A phenylalanine in a loop of the target, a porin from Mycobacterium, is the most distinctive residue of the site addressed here by an antibody Fv. All structures and binding outcomes below come from computed models of the complex, and none is measured.

Target sequence: MKMIGRAAIWAAAVTVGLAATSGVRASAEDYLYVHTESARTRCSIGTHDVLCVSQTLELPVGFGNNAAEVDDTGKLQYLGVGMVGDPDRDIVLHYGQTYHLQGWTVLPTDHGTRFTNDRTGHGMFVSVHGIYSF

Starting design: VH: EVQLVQSGAEVKKPGSSVKVSCKASGGTFSDFAFSWVRQAPGQGLEWMGGYDLVLGTANYAQKFQGRVTITADESTSTAYMELSSLRSEDTAVYYCARHDYVDSRGHWRLLNYLEYWGQGTLVTVSS VL: DIQMTQSPSSLSASVGDRVTITCRASQSIDNKLNWYQQKPGKAPKLLIYDASKLQSGVPSRFSGSGSGTDFTLTISSLQPEDFATYYCQQTYSKSFTFGQGTKLEIK

Backbone model:
Amino acid sequence: MKMIGRAAIWAAAVTVGLAATSGVRASAEDYLYVHTESARTRCSIGTHDVLCVSQTLELPVGFGNNAAEVDDTGKLQYLGVGMVGDPDRDIVLHYGQTYHLQGWTVLPTDHGTRFTNDRTGHGMFVSVHGIYSF
Amino acid sequence: EVQLVQSGAEVKKPGSSVKVSCKASGGTFSDFAFSWVRQAPGQGLEWMGGYDLVLGTANYAQKFQGRVTITADESTSTAYMELSSLRSEDTAVYYCARHDYVDSRGHWRLLNYLEYWGQGTLVTVSS
Amino acid sequence: DIQMTQSPSSLSASVGDRVTITCRASQSIDNKLNWYQQKPGKAPKLLIYDASKLQSGVPSRFSGSGSGTDFTLTISSLQPEDFATYYCQQTYSKSFTFGQGTKLEIK
């Protein structure tokens, strides 16, 4: 199949090819969506980056910016993002529990959430009061 | 085809307010952000503020904070800028301009540049 | 607010010349800088975004460079339609700021 509808692009072609094409369609599959216990911060977690949005996130930069993104090298940037998907299907991050998601260690607390890439040790800390990368 | 069509020129007295409209066509109105930029005669460009319909947020330049209100009406696909307590220094051409979002890696990401501009609205403040 | 200072305020050049215009920010803005062209009586037109990325439909004689505080717009071989006023704009802060403009005139 040369091209398939974007939503259905991988649909039928994909049994053996499904295991292989499932791996190939990784960008849709690569993101897990989570939100904090308060639901004020929602994040997408991929194998190479974590992006968090919040309606209450005070960012130091940029018109329209509502989000912070860190890659697996610790590069932090701010951007405007309309995050997709149904928040009711998110993994809920309960304070004080450690999660291992997509190769990131995620530690949510009532003071903020720490994302650490398991391979590189780089990451970010996200709170409504500030964001830093490491 | 993308079009931003602004309301017509206005003459205002000092101390009054002006509300400029910007009717947008092309694409889905609620998928965009809009900026307002003014230019006094013979002067440079001055960003006044903007409204992001995806995020539902407004931001204003510090110089205009407290005097400018930027809103949008989704039912008419129209962005608005209202400037109060007008002075002669507010005589300028007022432009609306549109920011797009793009689908990048499964997220909508804001483009922080202004590709589409309205024709401009001259507001003259004189007694 | 972040101040953007353009240099020069005006310049004269001939068709075929290589022209450079600079823009300096009062603090680091990473690569969050755009360049616009404006002709009299017209709305500005986007040329370059994020310091160095050429907007679709803009001739390749236009290029941008820089990061941090110092940025340059270059026109490699000036054409008659390039006589205009040029503005840089930072998008690093919530309050965008334009430079004061550089008027490029025919010599």

Numbering is sequential along each chain, and antibody residues are labelled heavy or light. At the start, target Phe63 is surrounded by heavy Ala33, Trp47, Asn59 and His99 and light Phe96. In CDR-H3, heavy Trp108 and Leu110 form backbone hydrogen bonds with Gly82 and Gly80 of a target strand, while light Tyr92 pairs similarly with target Gly62. Each round modifies the running best, initially the starting design.

Round 1 puts histidine in place of heavy Tyr101 and isoleucine in place of heavy Leu110, which the models suggest probably impairs binding. In the parent CDR-H3, the tyrosine rests on target Val81 and the leucine against target Gly64 and Gly80. The variant cannot be placed reliably. A smaller ring or a β-branched side chain might fit this surface less well, but the effects are not separated, and neither change is kept.

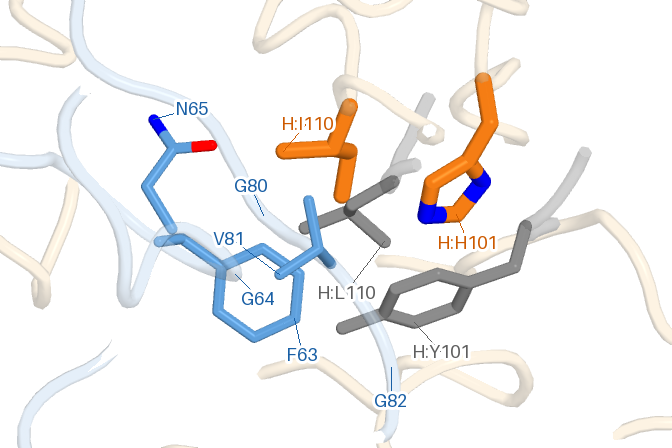
Isoleucine in place of heavy Leu110 and histidine in place of heavy Tyr101 near target Gly64, Gly80 and Val81, with old side chains gray, new ones orange and target residues blue. Throughout, dashed lines are the polar contacts of just the one model drawn; the text follows the consensus of the predictions, so the two can differ.

In round 2, valine in place of heavy Asp52 with tyrosine in place of heavy His107 is predicted to strengthen binding. The CDR-H2 aspartate only grazes target Phe63 and Gly64, whereas valine packs against both, plausibly because a nonpolar group suits the aromatic ring. As the pose shifts, the tyrosine keeps histidine's contact with target Val81 and exchanges target Tyr31, Met83 and a Ser44 hydrogen bond for Leu51 and Val84. Both changes enter the running best.

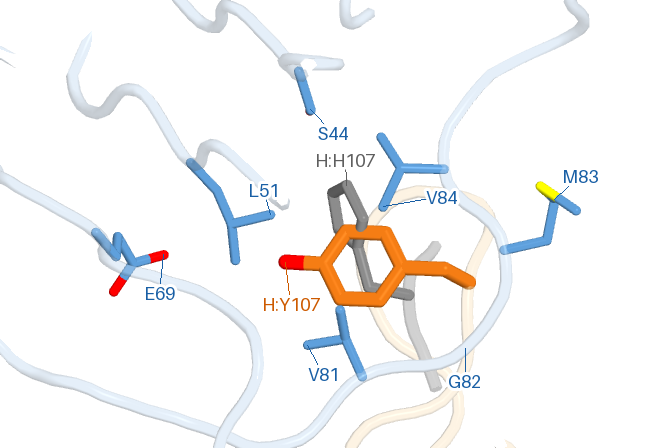
Tyrosine in place of heavy His107, with target Ser44, Leu51, Val81 and Val84.

The round 3 variant, with glycine in place of heavy Asn59 and leucine in place of heavy Arg105, is judged worse in predicted binding. The asparagine borders target Phe63, and the arginine lies against target Tyr31 while forming salt bridges with target Asp49 and Glu69. No dependable pose emerges, so lost packing and lost charge pairing remain only possible causes. The variant is dropped.

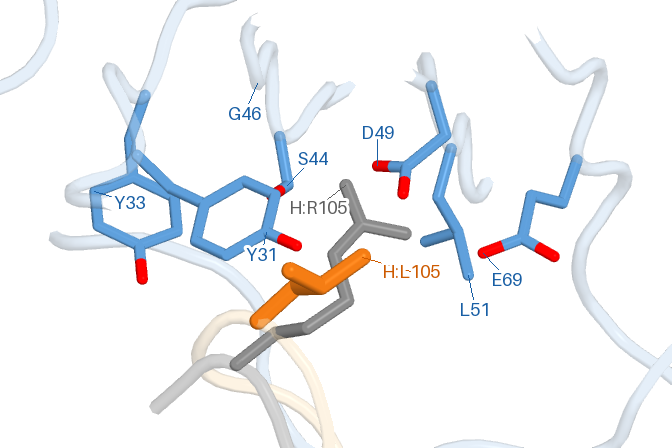
Leucine in place of heavy Arg105, overlaid on the earlier pose beside target Tyr31, Asp49 and Glu69.

Round 4 introduces tyrosine in place of heavy Gly50 and serine in place of heavy Val52, which by prediction probably impairs binding severely. Both CDR-H2 positions adjoin target Phe63, the glycine only marginally. The variant's placement is uncertain, but tyrosine may crowd the ring, and serine may withdraw nonpolar support from it. The running best stands.

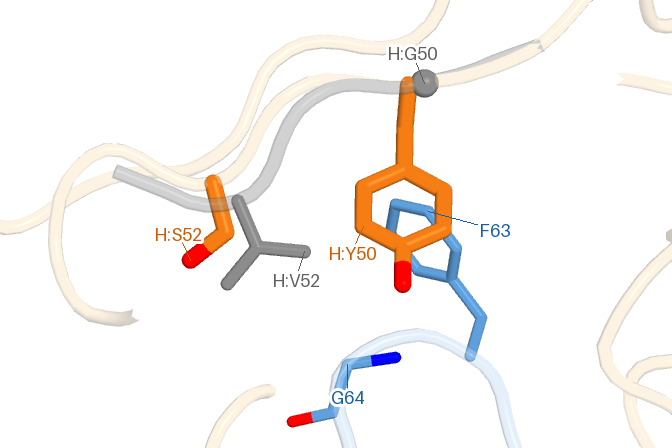
Tyrosine in place of heavy Gly50 and serine in place of heavy Val52, overlaid on the earlier pose with target Phe63 and Gly64.

In round 5 of our computational screen, valine in place of heavy Phe34 is predicted to leave binding about unchanged. This CDR-H1 residue goes from brushing target Phe63 to having no consistent contact. In the shifted pose, heavy Arg109 gains a salt bridge with target Glu69 while heavy Ala33 leaves target Phe63, effects that may offset each other. Phenylalanine is retained.

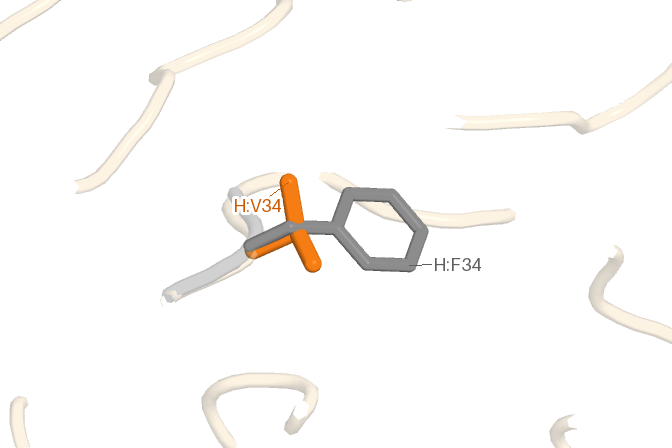
Valine in place of heavy Phe34, with the old binder overlaid on the new pose and no target residue near enough to draw.

The round 6 variant carries aspartate in place of heavy Leu55 and valine in place of heavy Arg109, and its predicted binding is far better. The CDR-H2 leucine lies against target Gly64 and Asn66, while aspartate scarcely reaches Asn66. Likewise, arginine's packing on target Leu79 gives way to faint valine contacts along that strand. These lighter contacts do not explain the gain, although the pose moves and heavy Tyr101 regains target Val81, suggesting better seating of CDR-H3. Both changes are carried forward.

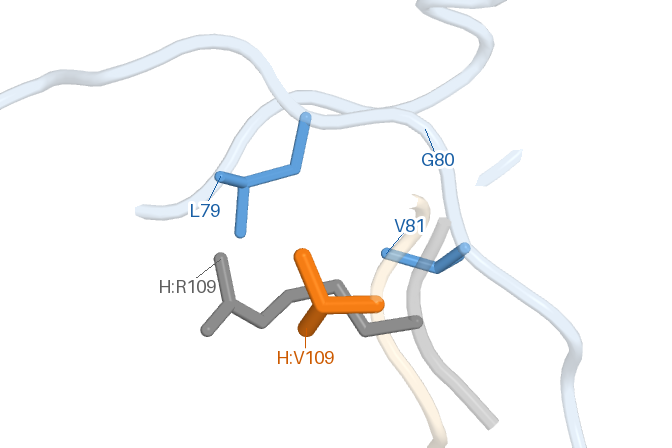
Valine in place of heavy Arg109 beside target Leu79, Gly80 and Val81, with the old binder overlaid on the new pose.

Round 7 places isoleucine in place of light Tyr92 and aspartate in place of light Ser93, probably at a large cost to modelled binding. In the parent CDR-L3, the tyrosine covers target Val61, and the two residues form backbone hydrogen bonds with target Gly62 and Phe63. Their replacements merely skim this loop, and heavy Tyr107 loses a hydrogen bond to target Glu69 as the pose shifts. The original side chains may hold the backbone in register, and both stay.

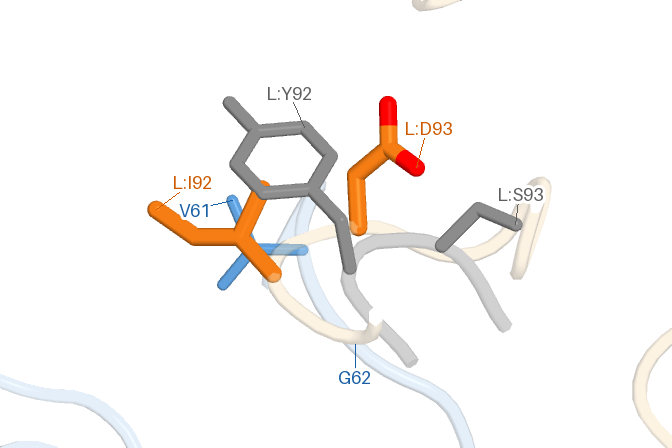
Isoleucine in place of light Tyr92 and aspartate in place of light Ser93, with target Val61 and Gly62.

In round 8, leucine in place of heavy Tyr107 is predicted to weaken binding. Tyrosine contacts target Leu51 and Val81 and hydrogen-bonds to target Glu69, whereas leucine retains only Leu51. The altered pose also loses the heavy Gly106 backbone bond to target Tyr33 and the heavy Trp108 contact with target Arg6. This single change suggests that a patch mixing nonpolar and acidic groups needs more than hydrophobicity. Tyrosine remains.

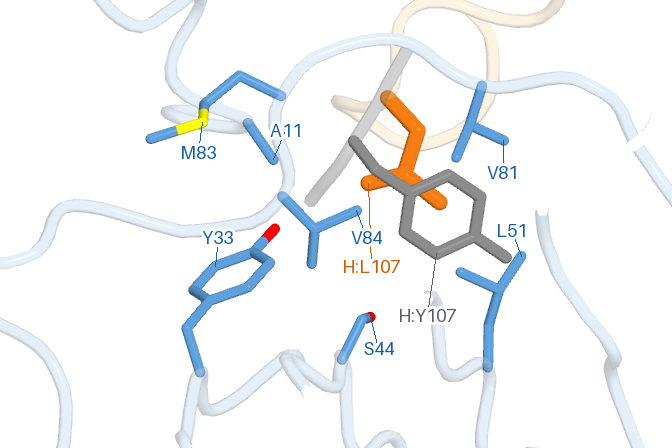
Leucine in place of heavy Tyr107, with target Tyr33, Leu51 and Val81.

The round 9 variant, with proline in place of heavy Leu110 and aspartate in place of light Phe96, is computed to bind far worse. Both original residues press on target Phe63, and the leucine also pairs with the backbone of target Gly80. Without a trustworthy pose the cause is inferred: proline has no amide hydrogen to donate, and aspartate brings charge to a nonpolar pocket. Both are discarded.

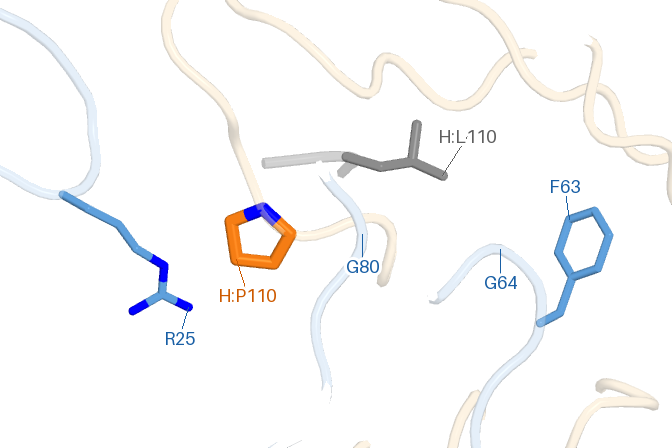
Proline in place of heavy Leu110, with target Phe63, Gly64 and Gly80.

Round 10 puts glutamine in place of heavy Ser104, which the models indicate probably impairs binding greatly. Neither residue touches the target consistently, so the contacts leave the result unexplained. The pose does shift, and an effect on the shape of CDR-H3 is possible. Serine is kept.

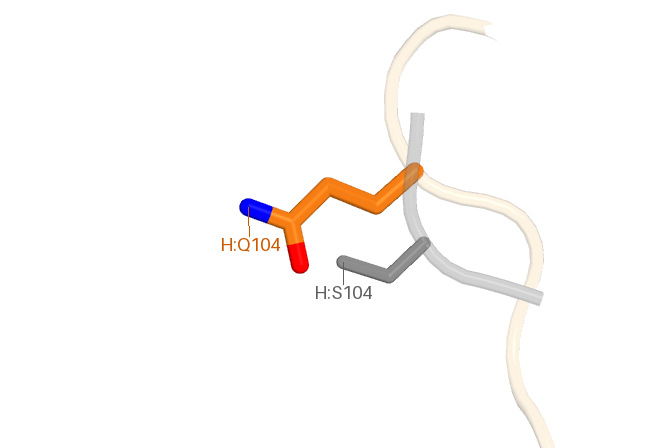
Glutamine in place of heavy Ser104, with no target residue close enough to show.

In round 11, tyrosine in place of heavy Asp31 with arginine in place of heavy Tyr51 is predicted to weaken binding. The CDR-H1 aspartate lightly touches target Ile4 and Gly5, and the new ring settles on target Met3. Heavy position 51 stays at the fringe of target Phe63. Meanwhile the pose moves and heavy Tyr101 loses target Val81, which may outweigh the added contact. The pair is not adopted.

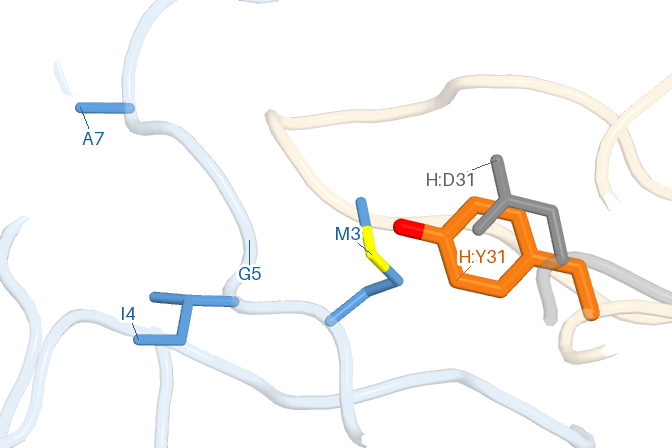
Tyrosine in place of heavy Asp31, with target Met3, Ile4 and Gly5.

The round 12 variant has threonine in place of heavy Val109 and tyrosine in place of light Phe96, and its modelled binding is judged far worse. Threonine, like valine, makes only glancing contacts around target Leu79. The tyrosine keeps target Phe63 and adds Gly62, but heavy Trp108 leaves target Arg6 in the shifted pose. Either new hydroxyl could be costly to bury, though the contacts hardly account for so large a loss. Neither change is retained.

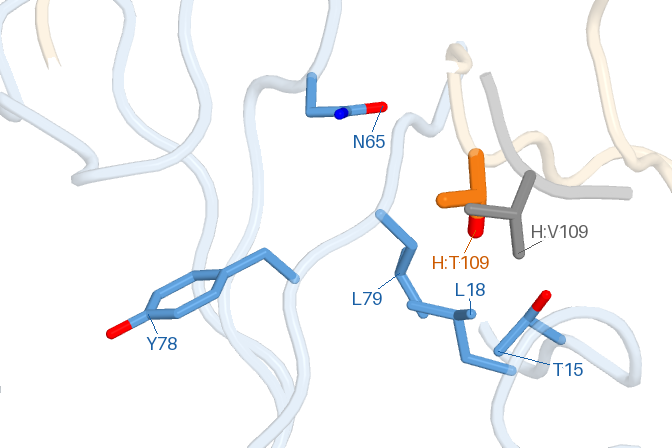
Threonine in place of heavy Val109 near target Asn65, Tyr78 and Leu79, with the old binder overlaid on the new pose.

Round 13 introduces glycine in place of heavy Arg105, which by prediction probably improves binding. By this stage the arginine has lost its salt bridges and simply leans on target Tyr31. Glycine just brushes target Ala28 and Tyr31, but the pose adjusts and heavy Tyr107 gains a hydrogen bond to target Asp49. Less bulk or greater backbone freedom may let the tyrosine reach both acidic partners. Glycine joins the running best.

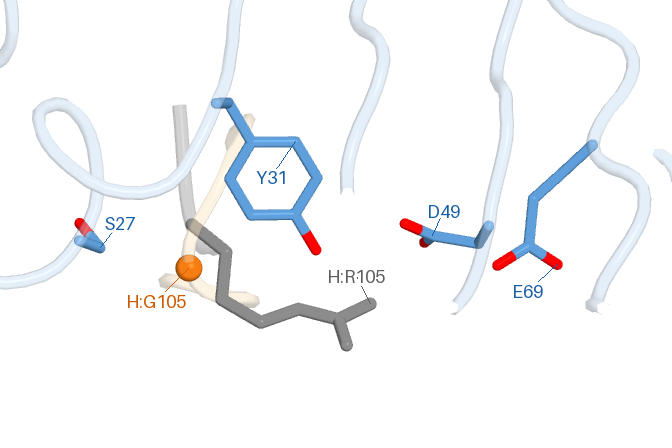
Glycine in place of heavy Arg105, with target Tyr31, Asp49 and Glu69.

In round 14 of the screen, asparagine in place of heavy Gly105 with tryptophan in place of heavy Tyr107 is predicted to weaken binding. Asparagine adds a hydrogen bond to target Glu69. Tryptophan spreads beyond target Leu51 and Val81 to neighbours including Tyr33, Val53 and Met83, and bonds to target Ser44, but tyrosine's bonds to target Asp49 and Glu69 are gone. Broader contact apparently need not compensate for well-matched polar partners. The running best is unchanged.

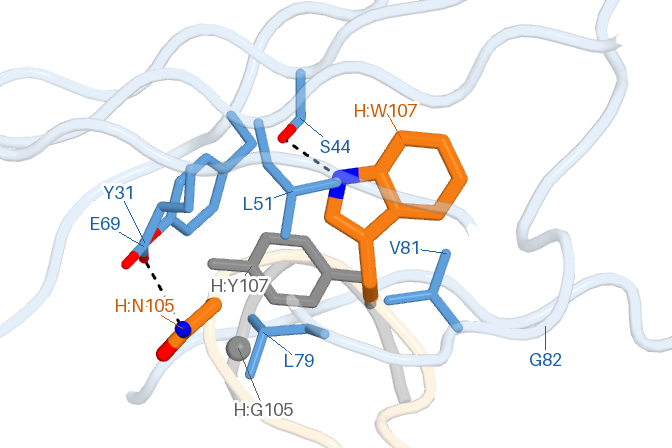
Tryptophan in place of heavy Tyr107 and asparagine in place of heavy Gly105, with target Ser44, Leu51, Glu69 and Val81.

The round 15 variant, with asparagine in place of heavy Val52, is judged worse in computed binding. Valine sits against target Phe63, which asparagine only grazes. As the pose shifts, heavy Leu110 also loses that ring, and heavy Trp108 trades packing on target Ile4 for Gly82. A nonpolar preference here would also fit the earlier results with aspartate and serine. Valine stays.

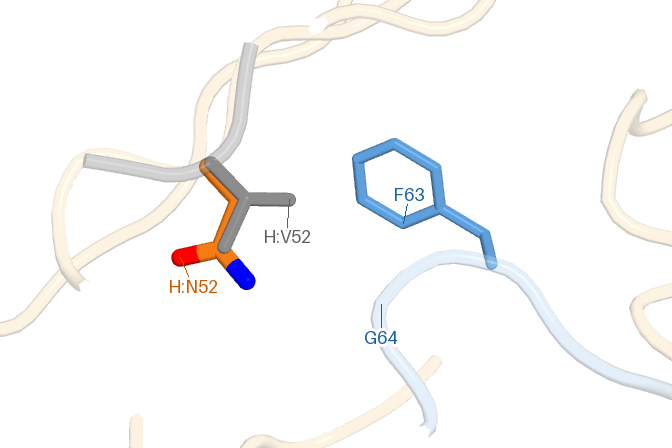
Asparagine in place of heavy Val52, with target Phe63 and Gly64.

Round 16 combines leucine in place of heavy Tyr107 with glycine in place of heavy Leu110, probably causing a large drop in predicted binding. The pair removes the hydroxyl that engages target Asp49 and Glu69 and the side chain that spans target Phe63 and Gly80. No reliable pose is found. Leucine alone is already unfavorable in round 8, and glycine may add a packing defect. Both are rejected.

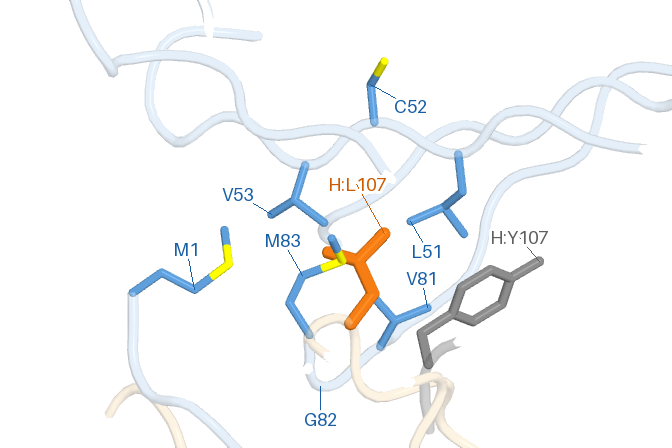
Leucine in place of heavy Tyr107, overlaid on the earlier pose with target Leu51, Val81 and Met83.

The best design overall is that of round 13, carrying heavy Val52, Asp55, Gly105, Tyr107 and Val109 with an unchanged light chain. It is predicted to bind far better than the start, and its interface is modelled with confidence.

Final design: VH: EVQLVQSGAEVKKPGSSVKVSCKASGGTFSDFAFSWVRQAPGQGLEWMGGYVLVDGTANYAQKFQGRVTITADESTSTAYMELSSLRSEDTAVYYCARHDYVDSGGYWVLLNYLEYWGQGTLVTVSS VL: DIQMTQSPSSLSASVGDRVTITCRASQSIDNKLNWYQQKPGKAPKLLIYDASKLQSGVPSRFSGSGSGTDFTLTISSLQPEDFATYYCQQTYSKSFTFGQGTKLEIK

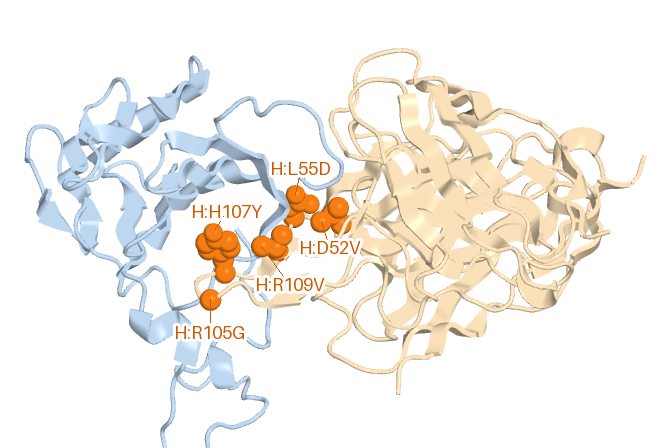
The whole final complex, with the target pale blue, the binder pale orange and side chains that differ from the start as orange spheres.

The predictions favor a largely nonpolar enclosure for target Phe63, built from heavy Ala33, Trp47, Val52, Asn59, His99 and Leu110 and light Phe96. They also favor backbone pairing with the target's glycines, through heavy Trp108 and Leu110 on the strand and light Tyr92 on the loop. At the edge, heavy Asp31, Tyr101 and Trp108 contact target Ile4, and heavy Glu74 forms a salt bridge with target Lys2.

Single changes support a small hydrophobic side chain at heavy 52, serine at heavy 104, glycine at heavy 105, and tyrosine at heavy 107, where it both packs against target Leu51 and Val81 and bonds to Asp49 and Glu69. Heavy Asp55 and Val109 are supported only as a pair. The models disfavor polar replacements at heavy 52 and, on the weaker evidence of paired changes, added bulk or polarity around target Phe63, replacement of heavy Leu110, and disturbance of light Tyr92 and Ser93.